# Reading a minibinder interface on ribosomal RNA small subunit methyltransferase E

The target is ribosomal RNA small subunit methyltransferase E from Desulfovibrionales.

Target sequence: MGRINSFYCPPERWNEPFVLDSGETQHLIKVLRTPLGATVRLFDGQGRDGLFRLISADRKGALLELESVTVHERHQTELVVALGWNKAGRRDWLLEKAVELEVAGLWFWQAGRSQGHVPEQPKDSWQPKLVAAAKQCANPWLPELATLSDLKFLVDASKRYPRRFLLWEAPGEKLIDPVLDLGGQGNVLMVLGPEGGLEKAEAETLISAGFMTRSLGSRILRWETAALLGMGLAFWAKQQLPDKLAQQ

Starting minibinder: MKMTIIVKDGRMTVIREDASGRFVYDSEEALRELYNRFKGNRDYALAMRLVRAYLRMLARERQ

Computed backbone of the complex, before any changes:
């Protein structure tokens, strides 16, 4: 028995008859050459995955028979990262890492010192990169993608997050504490500025909106390094035992 | 926590895994566990579609 290959099946297609769309069917037939009767994995990006048996495949679709489905619950604390837009950043790499590190959302916002202009909506090319990463690491969840045209939209979106952090590089700032800040209950919104940093007025606006400032340490970090470290600290914190985290 | 629903060889098995352990339910107990866990839940419609698919499969094989 070879390894089990994964295919994306969006939530609206999770019903009998289970049929992959043309793109995934072509991948199954032509790239992977999956034999009839083989077991494959489907996932919907919303916490469901399952094992299915390939019944038939043609240019219309691949027909699958259900063998098992697993429903995964959300963790009691999830991270959303909002990054100040940089036109020349390593966004594709960060999309992959957001999936690997179980980030619930990856947002991009227009900051004053952003290089370039954030797109009006997430680009069509971003979702396939999330899907490919999720196939590789077997994550049944895809991060929410969003683009925010200004600071006001970011502040408005932040109101539904009980724990809000601004990662701010200033001498004497309190270090982020993964256990106290990122563990326990309640979703987290973590905001970073663009590569050029935040304007002081932007930081003051976020602080006035309830964001707590935190440092990632004494070194100046590149945009993608700071984002990855924030994601990694939250990923580590959410893996703590519930009673250990609840002791606060 | 996760819940796995297995439909194989004319049987339905439900496995629940959480902090308290791993619990396995077969046949009637599996159907009861699905109902109890998913009633009023966003995943209830999916669970019931899987149960219906399983019941249709059973009907075909019983003659």
């Amino acid at each position: 028995m070879g390894r089990i290959n994964s295919f994306y099946c969006p939530p609206e297609r999770w019903n009998e008859p289970f049929v992959l769309d043309s793109g995934e069917t072509q991948h199954l037939i032509k790239v992977l050459r999956t034999p009839l009767g083989a077991t494959v994995r489907l996932f919907d990006g919303q916490g469901r995955d399952g094992l299915f048996r390939l019944i038939s495949a043609d240019r219309k679709g691949a027909l699958l028979e259900l063998e098992s489905v697993t429903v995964h619950e959300r963790h009691q604390t999830e991270l959303v990262v909002a990054l100040g837009w940089n036109k020349a950043g390593r966004r594709d790499w960060l999309l992959e890492k957001a999936v690997e590190l179980e980030v619930a959302g990856l947002w991009f916002w227009q900051a004053g010192r952003s290089q370039g202009h954030v797109p009006e909506q997430p680009k069509d090319s971003w979702q396939p990169k999330l899907v490919a990463a999720a196939k590789q690491c077997a994550n049944p969840w895809l991060p929410e993608l969003a683009t925010l045209s200004d600071l006001k939209f970011l502040v408005d979106a932040s109101k539904r997050y009980p724990r809000r952090f601004l990662l701010w590089e200033a001498p004497g700032e309190k270090l982020i504490d993964p256990v106290l800040d990122l563990g326990g209950q309640g979703n987290v919104l973590m905001v970073l500025g663009p590569e050029g940093g935040l304007e002081k007025a932007e930081a003051e606006t976020l602080i006035s909106a309830g964001f707590m400032t935190r440092s990632l340490g004494s070194r100046i970090l590149r945009w993608e390094t700071a984002a990855l470290l924030g994601m990694g600290l939250a990923f580590w914190a959410k893996q703590q035992l519930p009673d250990k985290l609840a002791q606060q | 926590m996760k819940m796995t629903i297995i439909v194989k060889d004319g049987r339905m098995t439900v496995i629940r895994e959480d902090a308290s352990g791993r619990f396995v339910y077969d046949s009637e107990e599996a159907l009861r566990e699905l109902y109890n866990r998913f009633k009023g839940n966003r995943d209830y419609a999916l669970a019931m579609r899987l149960v219906r698919a399983y019941l249709r499969m059973l009907a075909r094989e019983r003659q």

All structures and binding changes described here are computational predictions, not experimental observations.

## The second helix and the first strand

What happens with p.Arg49Ala? Arg49, in the binder's second helix, hydrogen-bonds to the backbone of target Trp14 and rests against target Asn15.

Prediction: The variant ranks worse, so the starting sequence remains the working design. It cannot be placed reliably on the target, but alanine plausibly lacks the reach or charge that suits this target loop.

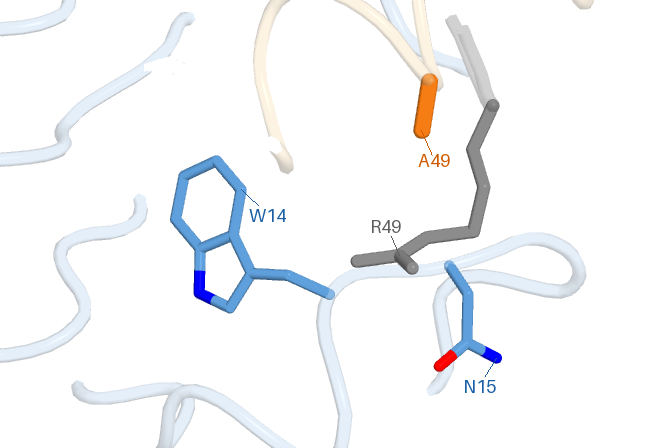
The p.Arg49Ala variant is overlaid on the earlier pose, with the old side chain gray, the new one orange, and target Trp14 and Asn15 blue. Throughout, dashed lines are the polar contacts of just the one model drawn; a bond that most other predictions lack is treated as absent in the text.

How does p.Val7Arg fare? Val7, in the binder's first strand, touches target Leu66 and pairs its backbone with target Glu67.

Prediction: This edit is expected to enhance affinity and joins the working design. Arg7 keeps those contacts and adds a salt bridge to target Glu16, the likely source of the gain. The pose also shifts: binder Tyr44 replaces binder Phe38 against target Val71, while binder Ile6 and Asp43 loosen from target Ser68 and Arg48, respectively.

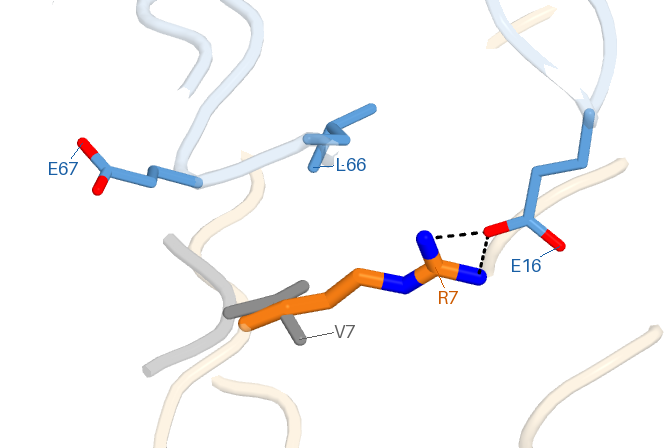
The p.Val7Arg edit is shown with target Glu16, Leu66 and Glu67.

What does p.Met3Ala do? Met3, in the same binder strand, makes a backbone hydrogen bond with target Val71.

Prediction: The modelled interaction gets weaker, and Met3 stays. Alanine preserves that bond, but binder Met1 loses its backbone pairing with target Glu73, and binder Ile5 comes away from target Val69. Alanine has little preference for strands, so it may loosen the whole segment.

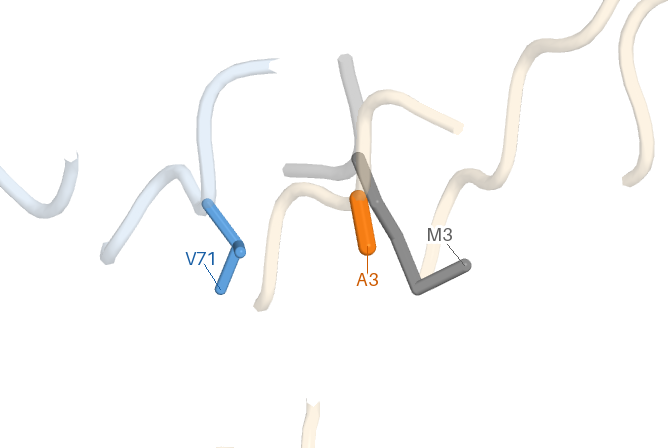
The p.Met3Ala edit appears beside target Val71.

What about p.Leu50Val? Leu50, in the binder's second helix, only grazes target Leu66 and Val69.

Prediction: This is a far poorer predicted binder, and it is dropped. No dependable pose emerges, and such light contacts do not explain so large a loss. Valine is shorter and branches close to the backbone, which may disturb the helix or its packing.

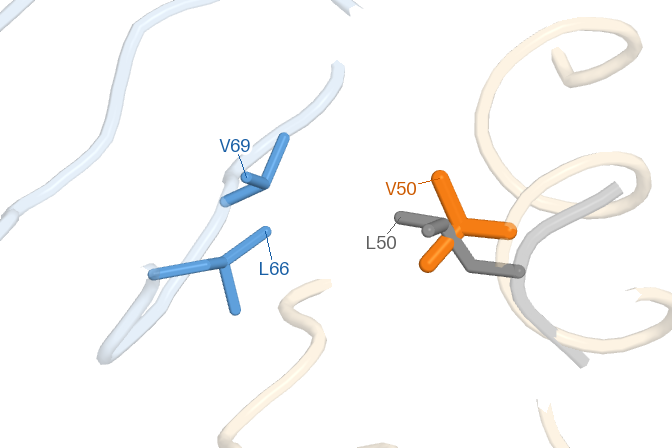
The p.Leu50Val edit is drawn with target Leu66 and Val69.

How do p.Arg7Phe, p.Ala47Leu and p.Leu50Pro behave together? Binder Arg7 forms the salt bridge to target Glu16 and contacts target Leu66 and Glu67. In the binder helix, Ala47 brushes target Val71, and Leu50 brushes target Leu66 and Val69.

Prediction: The calculation strongly disfavors the combination, leaving the working design unchanged. Its new contacts are uncertain. Phenylalanine cannot form a salt bridge and proline tends to break helices, but no single edit can be blamed.

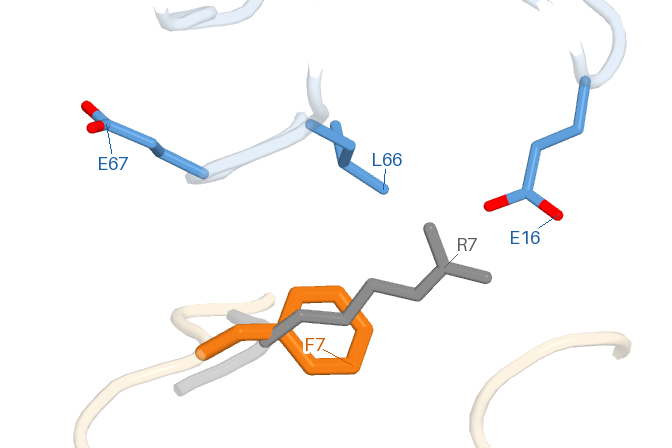
The p.Arg7Phe edit is shown near target Glu16, Leu66 and Glu67.

## The binder's strands and nearby loops

What follows from p.Thr4Asn, p.Ile5Tyr and p.Ser20Tyr? In the binder's first strand, Thr4 hydrogen-bonds to target Thr70, and Ile5 meets target Val69 through both backbone and side chain. Ser20, in a binder loop, has no lasting target contact.

Prediction: The variant ranks far worse and is set aside, with no trustworthy pose. Threonine and isoleucine both suit strands, so replacing them may upset the pairing, and tyrosine may be too bulky beside target Val69.

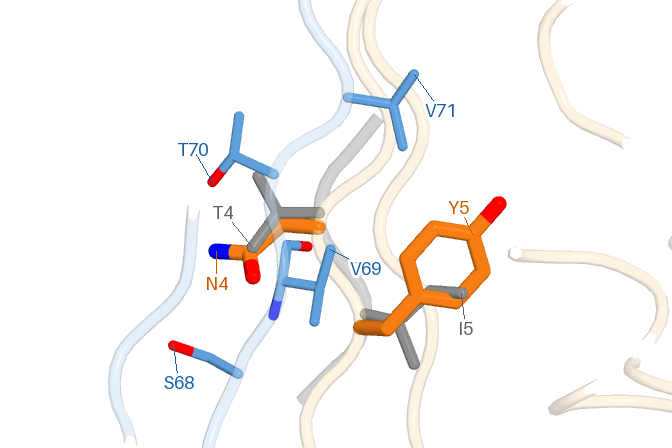
The p.Ile5Tyr and p.Thr4Asn edits appear with target Ser68, Val69, Thr70 and Val71.

What if p.Ile5Tyr comes with p.Lys2His and p.Tyr44Phe? Binder Ile5 pairs with target Val69, its strand neighbor Lys2 lies against target Thr70, and Tyr44 in the binder's second helix touches target Val71.

Prediction: These edits are expected to reduce affinity sharply, and none is kept. The binding geometry is unresolved. Tyr5 is a suspect because this variant shares it with the previous one, although it is not tested alone.

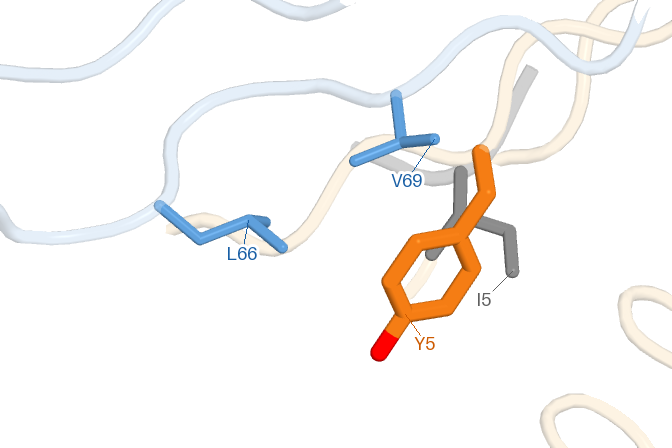
The p.Ile5Tyr edit is drawn beside target Leu66 and Val69.

What is the effect of p.Asp18Pro? Asp18, in the binder's second strand, makes only glancing contact with target Leu245.

Prediction: The ranking is about the same, and Asp18 stays. Proline has no persistent target contact. Elsewhere, binder Arg49 gains a hydrogen bond to target Asn15, while binder Ile5 loses its packing with target Val69. Position 18 seems peripheral to the interface.

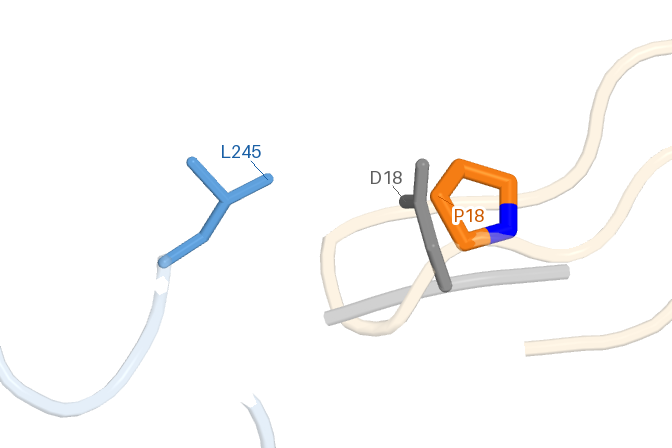
The p.Asp18Pro edit is shown with target Leu245.

How does the binder's N-terminus respond to p.Met1Lys, p.Lys2Tyr and p.Met3Ile? The backbones of Met1 and Met3 hydrogen-bond to target Glu73 and Val71, respectively, and Lys2 leans on target Thr70.

Prediction: The modelled interaction gets much weaker, so the working design stands. Without a credible pose, the contacts cannot say why. Changing these consecutive residues may disturb the end of the strand pairing.

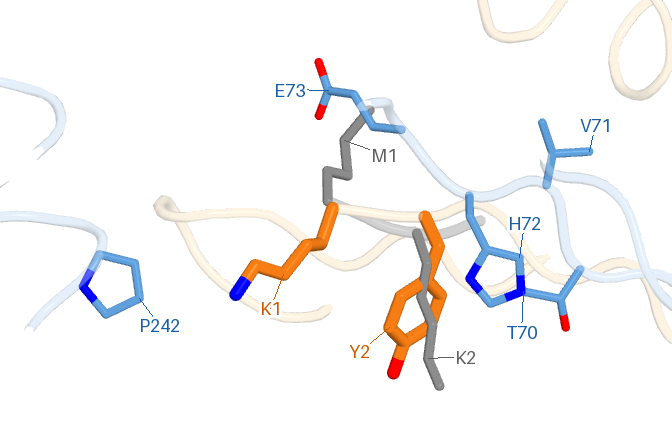
The p.Met1Lys and p.Lys2Tyr edits appear with target Thr70, Val71, His72, Glu73 and Pro242.

## Around target Trp14, Val69 and Val71

Where does p.Leu46Phe rank? Leu46, in the binder's second helix, sits against target Trp14 and Arg48.

Prediction: It ranks far better and becomes the working design. Phe46 touches target Trp14, Phe18, Leu66 and Val69, suggesting that the broad aromatic ring fills this hydrophobic patch more completely than leucine. Binder Arg49 also gains a hydrogen bond to target Asn15, while the side chain of binder Ile5 eases off target Val69.

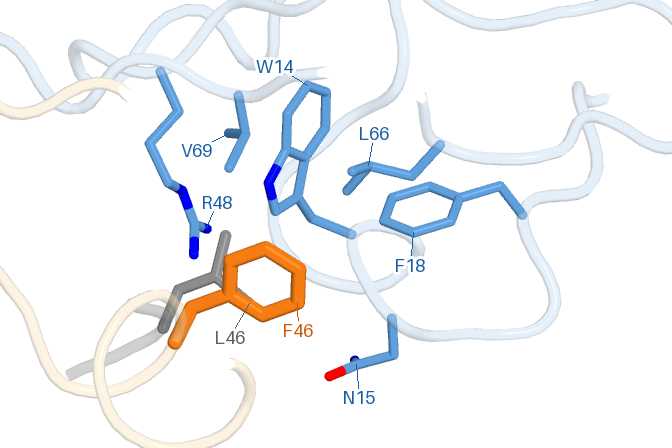
The p.Leu46Phe edit is shown among target Trp14, Asn15, Phe18, Arg48, Leu66 and Val69.

What comes of p.Met3Gln, p.Ala19Phe and p.Ala47Leu? Binder Met3 pairs with target Val71, which binder Ala47 lightly touches. Ala19, in a binder loop, skims target Ala246.

Prediction: The set is disfavored by the calculation and is not carried forward. Gln3 keeps the backbone bond, Phe19 finds no stable partner, and Leu47 reaches target Val69 and Val71. Binder Thr4 gains packing with target Thr70, but hydrogen bonds from binder Met1 to target Glu73 and from binder Arg49 to target Asn15 are lost. Those losses may outweigh the added packing.

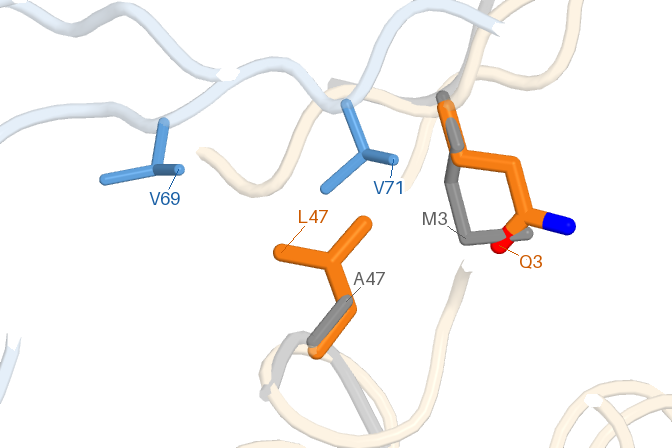
The p.Met3Gln and p.Ala47Leu edits are drawn with target Val69 and Val71.

How does p.Ile5Val compare? In the working design, Ile5 holds target Val69 through a backbone hydrogen bond.

Prediction: Expected affinity is essentially unchanged, so Ile5 stays. Valine keeps the bond and adds side-chain contact with target Val69. Both residues are branched hydrophobics suited to strands, which probably makes them interchangeable here.

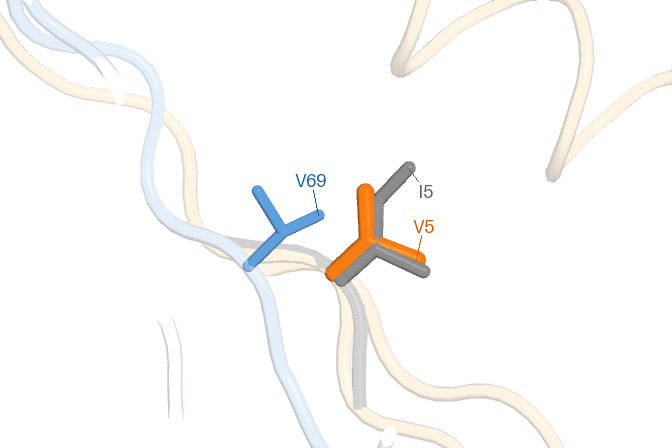
The p.Ile5Val edit appears next to target Val69.

## The target strand and its neighboring loops

What do p.Lys2Asn, p.Ile6Leu and p.Arg7Lys do to the binder's first strand? Lys2 rests on target Thr70 and His72, and Ile6 grazes target Glu67 and Ser68. Arg7 engages target Glu16, Leu66 and Glu67.

Prediction: The variant ranks about level with the working design, which is retained. Asn2 hydrogen-bonds to the backbone of target Glu73, as binder Met1 loses its pairing and packing there. Leu6 remains a light contact, and Lys7 keeps target Leu66 and Glu67 but lacks the salt bridge. Gains and losses may cancel, or the bridge may matter less in this setting.

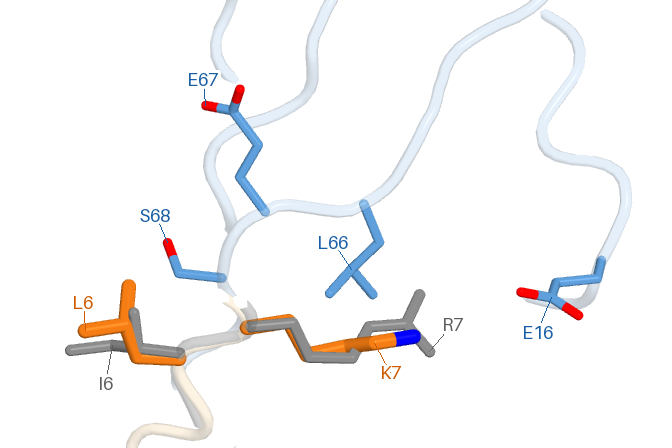
The p.Arg7Lys and p.Ile6Leu edits are shown with target Glu16, Leu66, Glu67 and Ser68.

What results from p.Met3Leu, p.Ile5Val and p.Tyr44Met? Binder Met3 and Ile5 pair with target Val71 and Val69, respectively, while binder Tyr44 meets target Val71 from the helix.

Prediction: This is a better predicted binder, and all three edits enter the working design. Leu3 and Val5 keep the pairing, Val5 nestles against target Val69, and Met44 spans target Val71 and Glu73. Binder Asp43 now touches target Glu73 and hydrogen-bonds to the backbone of target Arg74. Binder Phe46 reaches target Arg48, though binder Met1 loses a hydrogen bond to target Glu73. Flexible methionine may let the helix settle closer, but its contribution is not isolated.

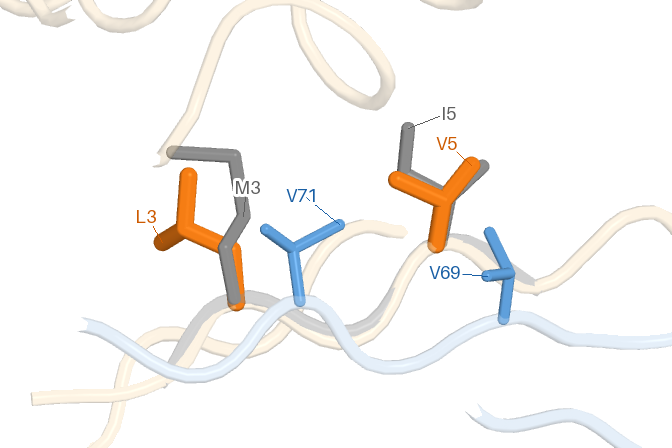
The p.Ile5Val and p.Met3Leu edits appear with target Val69 and Val71.

What happens with p.Arg49Lys? Binder Arg49 now makes only light contact with target Trp14 and Asn15.

Prediction: The modelled interaction is about as strong, and Arg49 stays. Lysine holds no steady target contact. Since alanine ranks worse in the starting design, length or positive charge may matter more than a particular hydrogen bond, though the backgrounds differ.

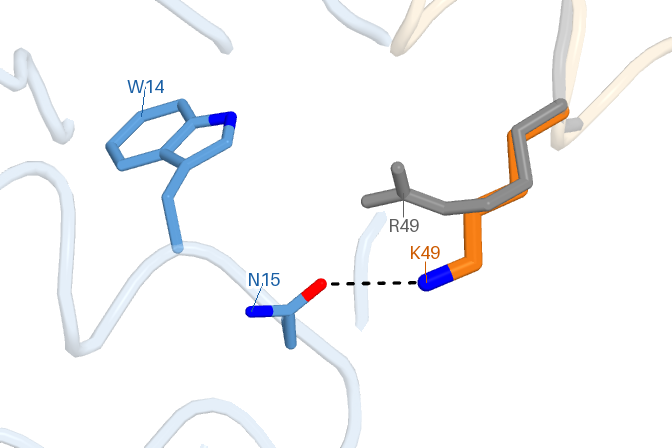
The p.Arg49Lys edit is drawn near target Trp14 and Asn15.

How do p.Leu3Met, p.Val5Ile and p.Asp43Gln fare? Binder Leu3 and Val5 pair with target Val71 and Val69. Binder Asp43 bonds to the backbone of target Arg74, with its negative charge close to that of target Glu73.

Prediction: The calculation shows no clear preference, so the working design holds. The strand pairing persists, and binder Met1 regains its hydrogen bond to target Glu73. Gln43 keeps the aspartate's contacts without the charge repulsion. That restoring Met3 and Ile5 has no net cost hints that Met44 drives the earlier gain, although Gln43 could be compensating.

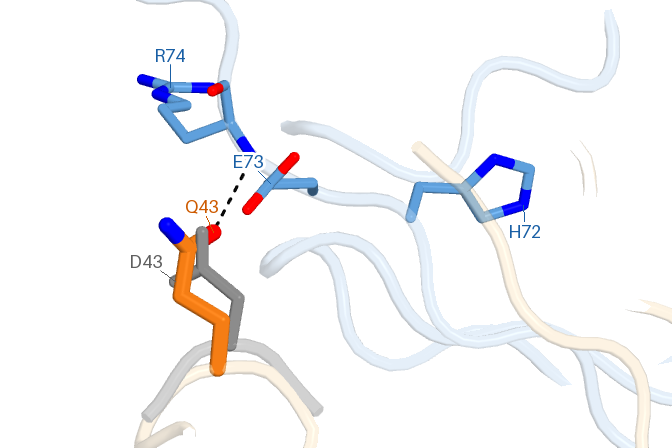
The p.Asp43Gln edit is shown with target His72, Glu73 and Arg74.

## The whole interface

The best design overall carries p.Met3Leu, p.Ile5Val, p.Val7Arg, p.Tyr44Met and p.Leu46Phe. It ranks far better than the start, and its interface is predicted with confidence.

Final minibinder: MKLTVIRKDGRMTVIREDASGRFVYDSEEALRELYNRFKGNRDMAFAMRLVRAYLRMLARERQ

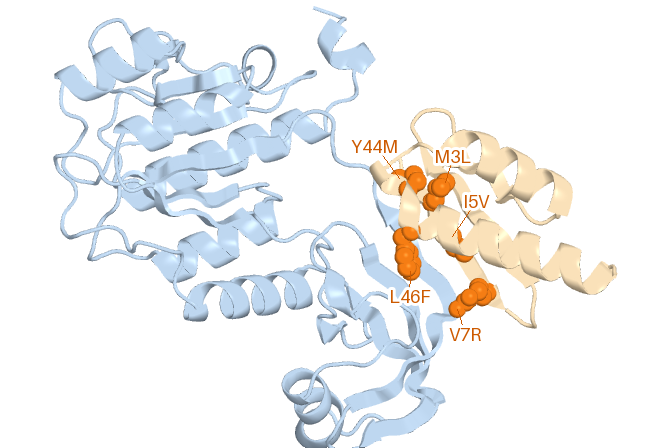
The final complex shows the target in pale blue and the binder in pale orange, with side chains that differ from the start as orange spheres.

The predictions favor a binder that pairs its backbone at positions 1, 3, 5 and 7 with target Glu73, Val71, Val69 and Glu67. Methionine or leucine suits position 3, and valine or isoleucine suits position 5, with Thr4 between them bonding to target Thr70. Position 7 favors a long, positive side chain, with arginine reaching target Glu16.

On the binder helix, the strongest predicted gain comes from phenylalanine at 46, against the hydrophobic patch around target Trp14. The favored arrangement also has a polar residue at 43, methionine at 44, arginine or lysine at 49, and leucine at 50.

The predictions argue against alanine at binder positions 3 or 49 and valine at 50. Tyrosine at 5, proline at 50 and wholesale changes to the N-terminus also look risky, though that evidence comes only from combined edits.